# Binder design against ribonuclease VapC

The target is the bacterial ribonuclease VapC.

Target sequence: MPLFDTDVLIDILRGKAGAKEAVLKYSGMENLISVITYGEILFGMREHEDEKTLMFLNAFKTVGVEKETAEIALDIKRRSKGHSLELYDCLIAAIAIKRNIPLITRNKKHYPDKRVRVITPEY

Starting minibinder: SAKADFALEVIQGFIEQLDDADSLEAVAQLIGKVFFVTLLVEDLVSPSEISEVREKAREHMRKARARARELMS

Computed backbone of the complex, before any changes:
């Protein structure tokens, strides 16, 4: 059960060459997104895209943020002081660590903590 | 092709799962999964293959709508 980051979903929705084939390789029976990714896609979608975007998002199981998730995110930020990490990236990383699942993303530099199993699809 | 056969097999499985869907949310999720697999393969298979995949997706949609009506009645 992989966790997909926002960037990969946007690349699929925008038809970026090779993104669909690369994502198909890592898709499982259940595919996860964080509530952060869900929100980022909703806030970033154009109003004429609502029906397709919501139908697309229905394919994924959305995972929430709990108190423990936020505590792990703080630990990630503190262990990564040489990197200017944003809260949302730390929360996504924390979800992947807590669930012991890979994170599928092209923004590997946003996830320097080695406890995050980052898979970077090539396209 | 292997990708077209995969998509057809997966969509058929989602058709079968409609019988066990016991809420409108579960039906909507299955519709989303069919949309996702169709979207992923549409540029990776031949025109005749994607036409076949889309026909299977339409079959799923018809059955999903019927299941949704059952759940609402």

All structures and binding effects here are model predictions, untested by experiment.

## Design 1

Problem: What does F6M/Q29S do to the starting binder, the first incumbent?

Solution: Predicted affinity is lower, and no reliable pose emerges. Originally, Phe6 only grazes target Leu24, and Gln29 grazes target Glu30 and Asn58. Such faint contacts explain little, and neither mutation can be blamed individually.

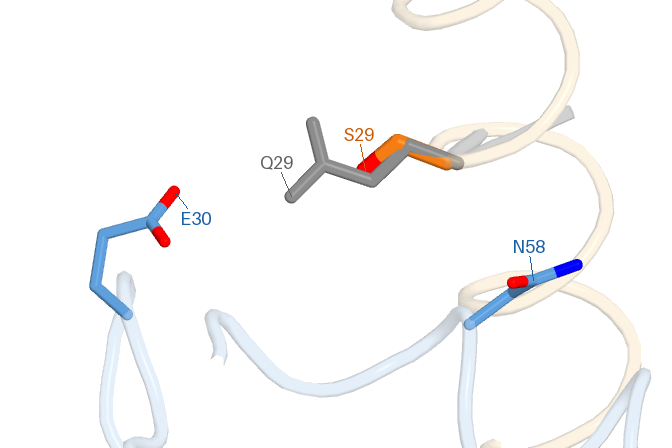
Q29S near target Glu30 and Asn58, with the old side chain gray, the new one orange and target residues blue. These views use one predicted model apiece and draw its polar contacts as dashes; some don't hold up in repeat predictions, and the text doesn't count them.

## Design 2

Problem: How does Q29R/K33L compare with the incumbent?

Solution: It comes out behind in the prediction, with an uncertain pose. Both sites lie on the binder's second helix, where Lys33 forms a salt bridge with target Glu30. Leucine cannot supply that charge, though Q29R may also contribute.

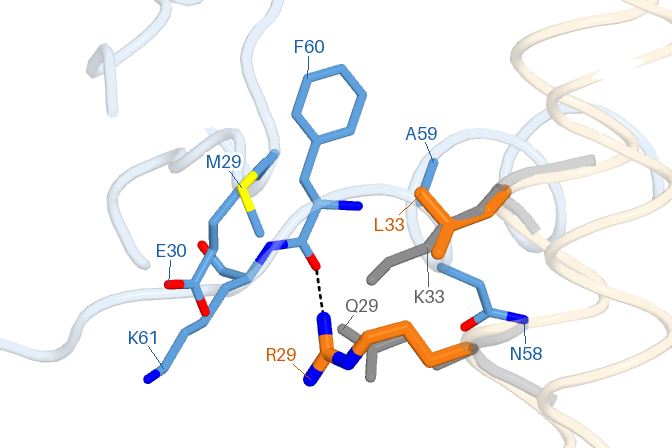
Q29R/K33L with target Glu30, Asn58, Ala59 and Phe60.

## Design 3

Problem: What follows from K33W/L40K?

Solution: Predicted binding is weaker, and the binder cannot be placed with confidence. Tryptophan gives up Lys33's pairing with target Glu30, while lysine puts a charge where Leu40 rests against target Lys20, Val23 and Leu24. Either could be costly.

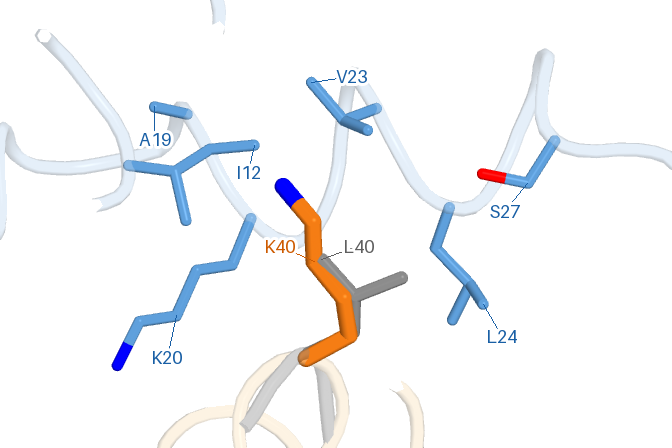
L40K overlaid on the incumbent's pose, with target Lys20, Val23 and Leu24.

## Design 4

Problem: How does Q29H fare?

Solution: Predicted affinity is much higher. Where glutamine only brushed the target, His29 hydrogen-bonds to target Glu30 and the backbone of Asn58, and packs against Ala59, Phe60 and Lys61. A flat ring with polar nitrogens seems well suited to doing both jobs. This design becomes the incumbent.

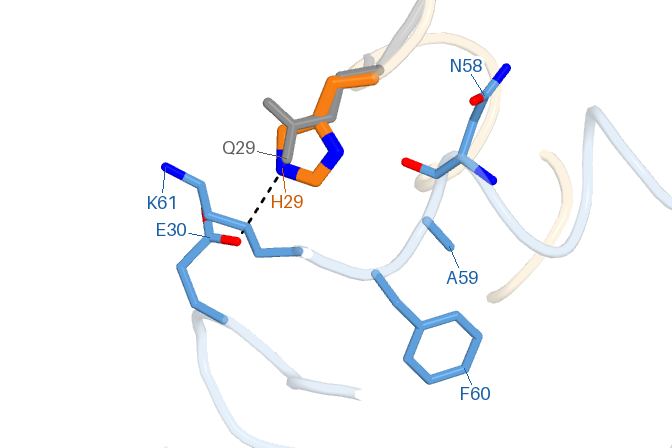
Q29H with target Glu30, Asn58, Ala59, Phe60 and Lys61.

## Design 5

Problem: What is the effect of L44F, in the loop after the second helix?

Solution: The predicted effect is strongly negative. Leu44 lies against target Glu21, whereas Phe44 finds no lasting contact. Binder Phe36 gains target Val23, but Lys3 loses its bridge to target Glu21 and its contact with Leu24, and binder Ile31 leaves target Met55. In this background, the ring may unsettle the wider fit.

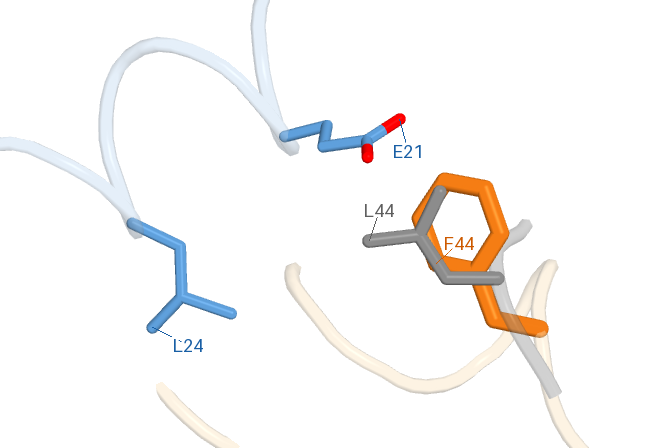
L44F with target Glu21 and Leu24.

## Design 6

Problem: How does K33Q change the prediction?

Solution: This design is expected to be a much weaker binder, and its pose is unresolved. Glutamine is polar but neutral, so it cannot keep Lys33's salt bridge to target Glu30. The charge probably matters, consistent with the earlier leucine and tryptophan designs.

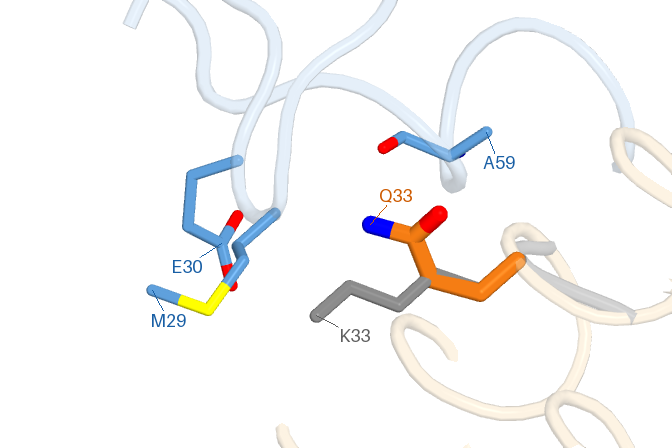
K33Q overlaid on the incumbent's pose, with target Met29, Glu30 and Ala59.

## Design 7

Problem: What happens with L39W?

Solution: It falls far behind in the prediction, with no dependable pose. Leu39, on the second helix, nestles against target Ile12, Lys20 and Phe56, and its backbone hydrogen-bonds to Lys20. Tryptophan is hydrophobic too, but probably too bulky for a site fitted to leucine.

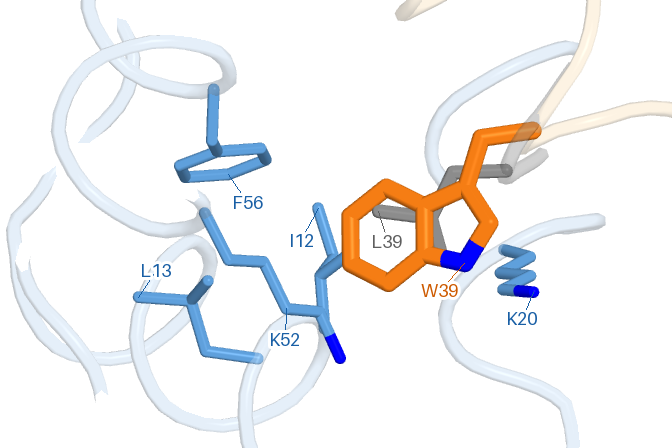
L39W with target Ile12, Lys20 and Phe56.

## Design 8

Problem: Where does A28N stand against the incumbent?

Solution: Predicted binding is much weaker, and the placement is uncertain. Ala28 only skims target Asn58, so contacts do not explain the drop. Asparagine's poor helix propensity could disturb the second helix beside His29.

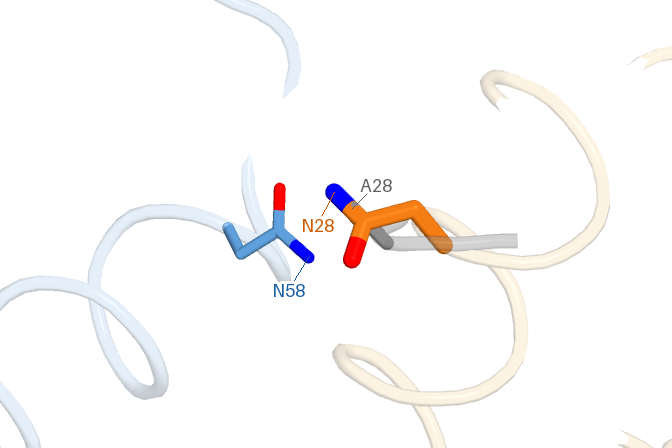
A28N with target Asn58.

## Design 9

Problem: What does F36L/L40A do?

Solution: Predicted affinity is far lower, with no trustworthy pose. On neighbouring helical turns, Phe36 covers target Phe56, Ala59 and Phe60, while Leu40 covers target Lys20, Val23 and Leu24. Shrinking both may leave this largely hydrophobic surface underfilled, but their shares cannot be separated.

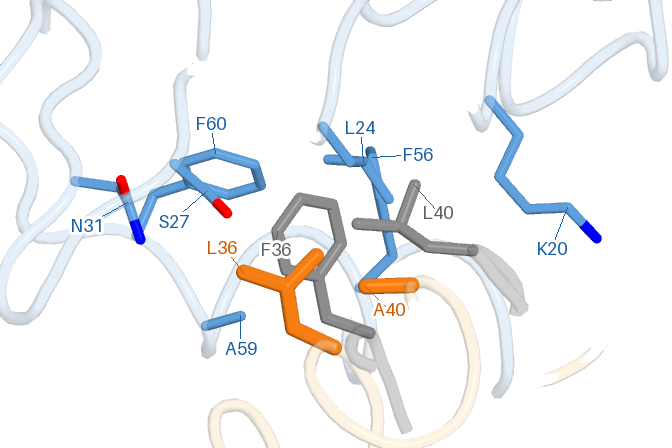
F36L/L40A with target Lys20, Leu24, Phe56, Ala59 and Phe60.

## Design 10

Problem: How does F35Y compare?

Solution: The predicted effect is positive. Phe35, on the second helix, contacts target Lys52, Met55 and Phe56; Tyr35 keeps only Met55 and Phe56. The ring still suits these hydrophobic partners, but no new contact accounts for the gain. This design is the new incumbent.

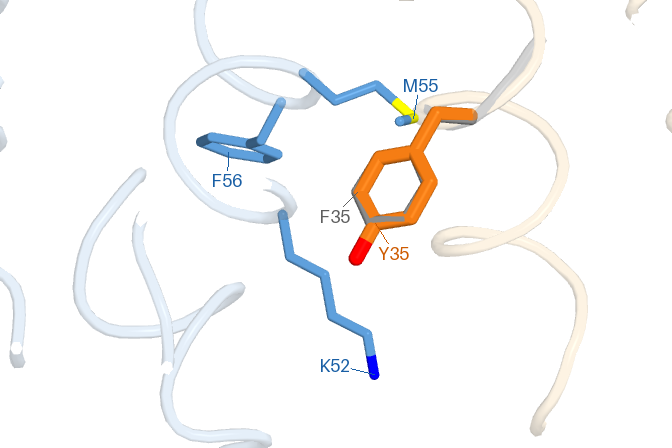
F35Y with target Lys52, Met55 and Phe56.

## Design 11

Problem: What comes of I31V/L39A?

Solution: A much weaker binder is expected, with no well-defined pose. Valine shortens the second-helix side chain that meets target Met55, and alanine removes most of the one reaching target Ile12, Lys20 and Phe56. Lost hydrophobic packing at either site could be responsible.

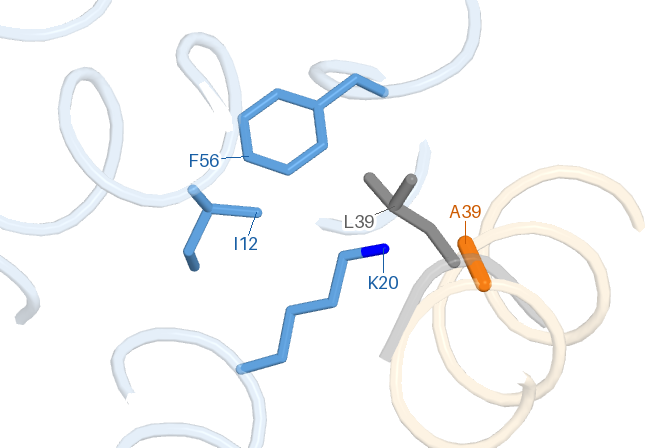
L39A with target Ile12, Lys20 and Phe56.

## Design 12

Problem: How does F36H fare?

Solution: It comes out far behind in the prediction, and its pose is unreliable. Histidine keeps a ring but brings polar nitrogens to the spot where Phe36 meets target Phe56, Ala59 and Phe60. That nonpolar patch probably offers little to repay the cost of burying them.

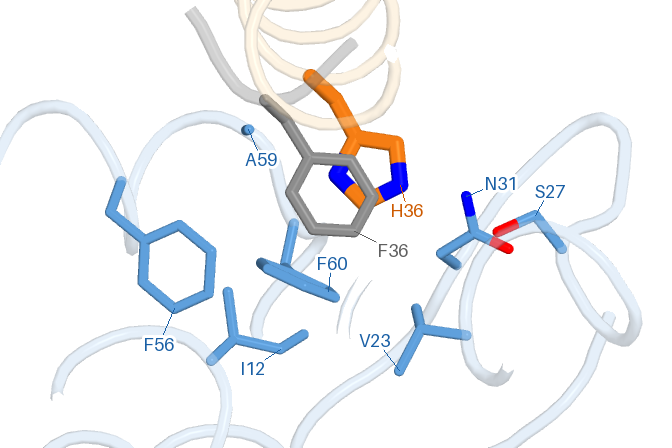
F36H with target Phe56, Ala59 and Phe60.

## Design 13

Problem: What is the effect of L40M?

Solution: Predicted affinity is much lower. Leu40 touches target Ile12, Lys20, Val23 and Leu24 in the incumbent; Met40 keeps all but Val23. Binder Lys3 also loses target Leu24. Leucine's branched shape may fill this site better than a flexible chain, though the contact changes are modest for so large a drop.

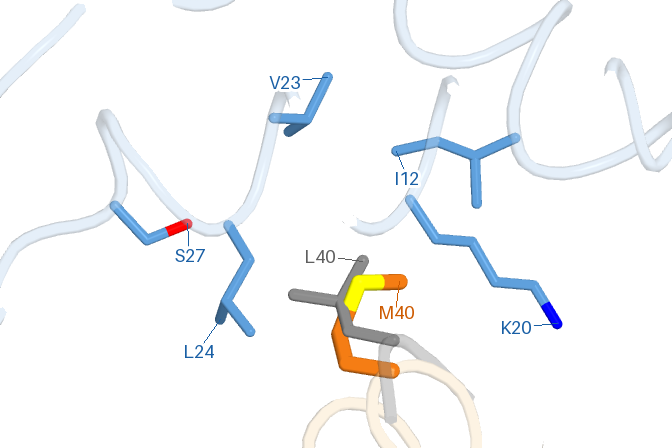
L40M with target Ile12, Lys20, Val23 and Leu24.

## Design 14

Problem: What happens with A28R/F36L?

Solution: Predicted binding is stronger. Arg28 grazes target Asn58 just as alanine did, and Leu36 retains phenylalanine's contacts with target Phe56, Ala59 and Phe60. Binder Lys3 loses target Glu21 and Leu24, salt bridge included. The contacts do not explain the gain, and neither mutation can take sole credit. Still, leucine can evidently serve at position 36, casting suspicion on L40A in design 9. Both mutations pass into the new incumbent.

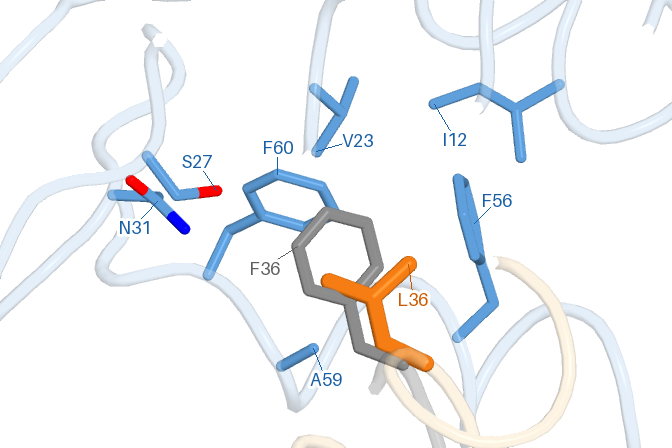
F36L with target Phe56, Ala59 and Phe60.

## Design 15

Problem: How does H29L change the prediction?

Solution: The predicted effect is sharply negative. Leucine cannot make His29's hydrogen bonds to target Glu30 and the Asn58 backbone, and the packing dwindles to a brush with Asn58 and Ala59. New contacts from binder Phe6 to target Leu24 and binder Leu40 to target Ile12 do not compensate. This site appears to need more than hydrophobicity.

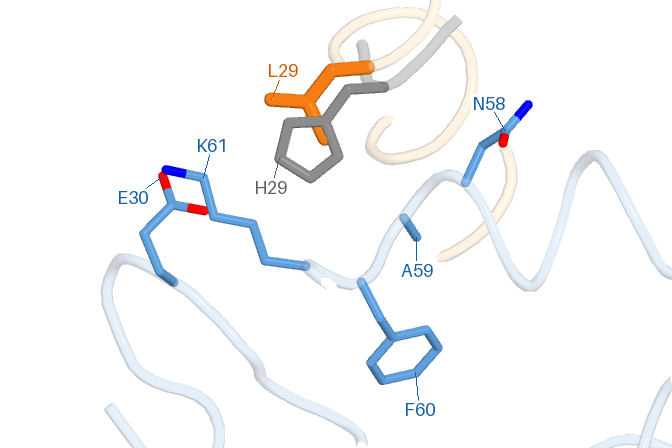
H29L with target Glu30, Asn58, Ala59, Phe60 and Lys61.

## Design 16

Problem: What follows from L36K/L39R?

Solution: This design is expected to be a far weaker binder, and no convincing pose is found. Positive charges replace leucines that between them cover target Ile12, Lys20, Phe56, Ala59 and Phe60. Burying charge there is probably costly, and Arg39 might repel target Lys20, but neither mutation is tested alone.

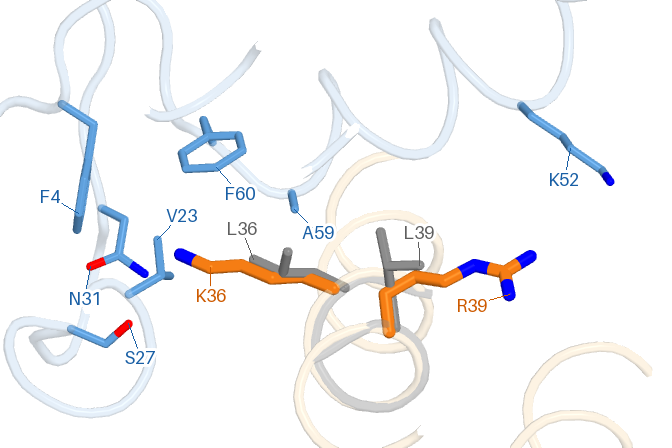
L36K/L39R overlaid on the incumbent's pose, with target Val23, Lys52, Ala59 and Phe60.

## Design 17

Problem: Where does Y35W stand?

Solution: It comes out behind in the prediction. Trp35 keeps tyrosine's contacts with target Met55 and Phe56 and adds Lys52, while binder Lys3 regains its bridge to target Glu21. However, binder Leu39 loses target Ile12 and Phe56, suggesting that the larger ring displaces a useful neighbour.

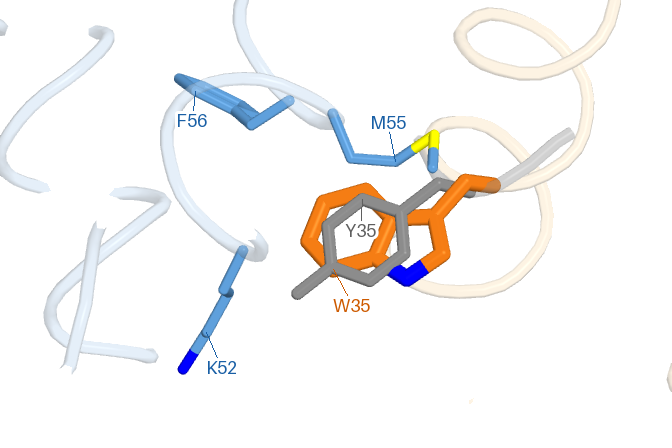
Y35W with target Lys52, Met55 and Phe56.

## Design 18

Problem: What does F6Y/L44F do?

Solution: Predicted affinity is higher. Tyr6, on the first helix, only skims target Leu24, as phenylalanine did. Phe44 extends leucine's contact with target Glu21 to Ala17, Lys20 and Leu24. Binder Lys3 and Val41 also gain target Leu24, and binder Leu40 gains target Ile12. The broader packing plausibly helps, yet L44F alone was strongly unfavorable in design 5. Either F6Y or the mutations adopted since may let the ring settle. This design becomes the incumbent.

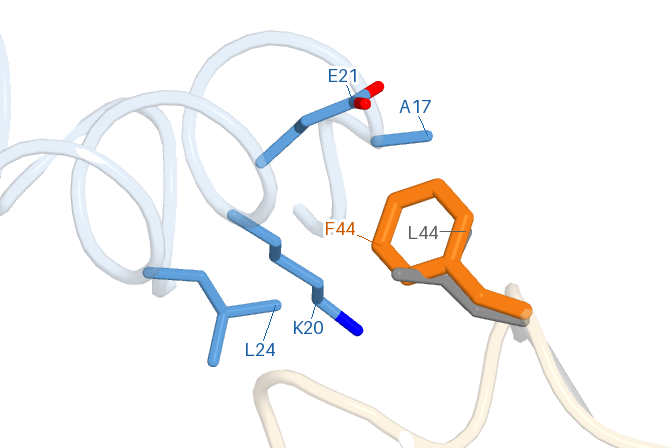
L44F with target Ala17, Lys20, Glu21 and Leu24.

## What the predictions favor

The best design overall carries F6Y/A28R/Q29H/F35Y/F36L/L44F. It has a confidently modelled interface and much stronger predicted binding than the start.

Final sequence: SAKADYALEVIQGFIEQLDDADSLEAVRHLIGKVYLVTLLVEDFVSPSEISEVREKAREHMRKARARARELMS

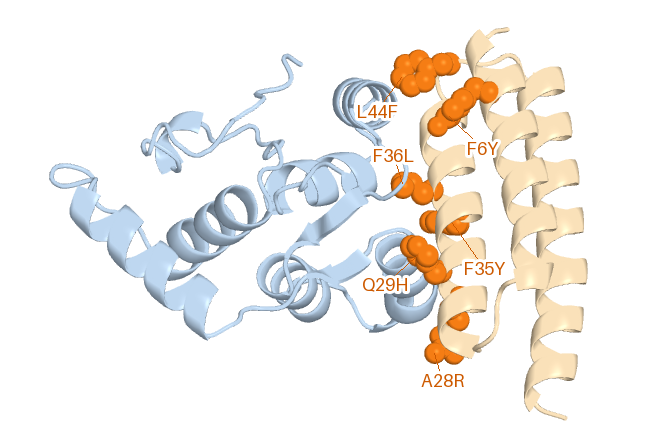
The final complex, with the target pale blue, the binder pale orange and side chains that differ from the start as orange spheres.

The predictions favor a helix with a hydrophobic middle and polar anchors at either end. At one end, binder His29 supplies hydrogen bonds and ring packing around target Glu30 and Asn58 to Phe60, while binder Lys33 pairs its charge with Glu30. At the other, binder Glu42 and Asp43 form salt bridges with target Lys20, although neither is varied here.

Between them, shape appears to matter as much as hydrophobicity. Binder Ile31 meets target Met55, and Tyr35 is preferred to phenylalanine or tryptophan against target Met55 and Phe56. Binder position 36 suits leucine or phenylalanine against target Phe56, Ala59 and Phe60. Leucine is favored at 39 and 40, facing target Ile12, Lys20, Val23 and Leu24. Binder Phe44 can extend the interface, but its value depends on the surrounding sequence.

The changes to avoid, on these predictions, are removing the charge at binder position 33, losing the polar ring at 29, placing asparagine at 28, introducing polar or charged side chains at 36, 39 or 40, and resizing or reshaping Leu39 or Leu40.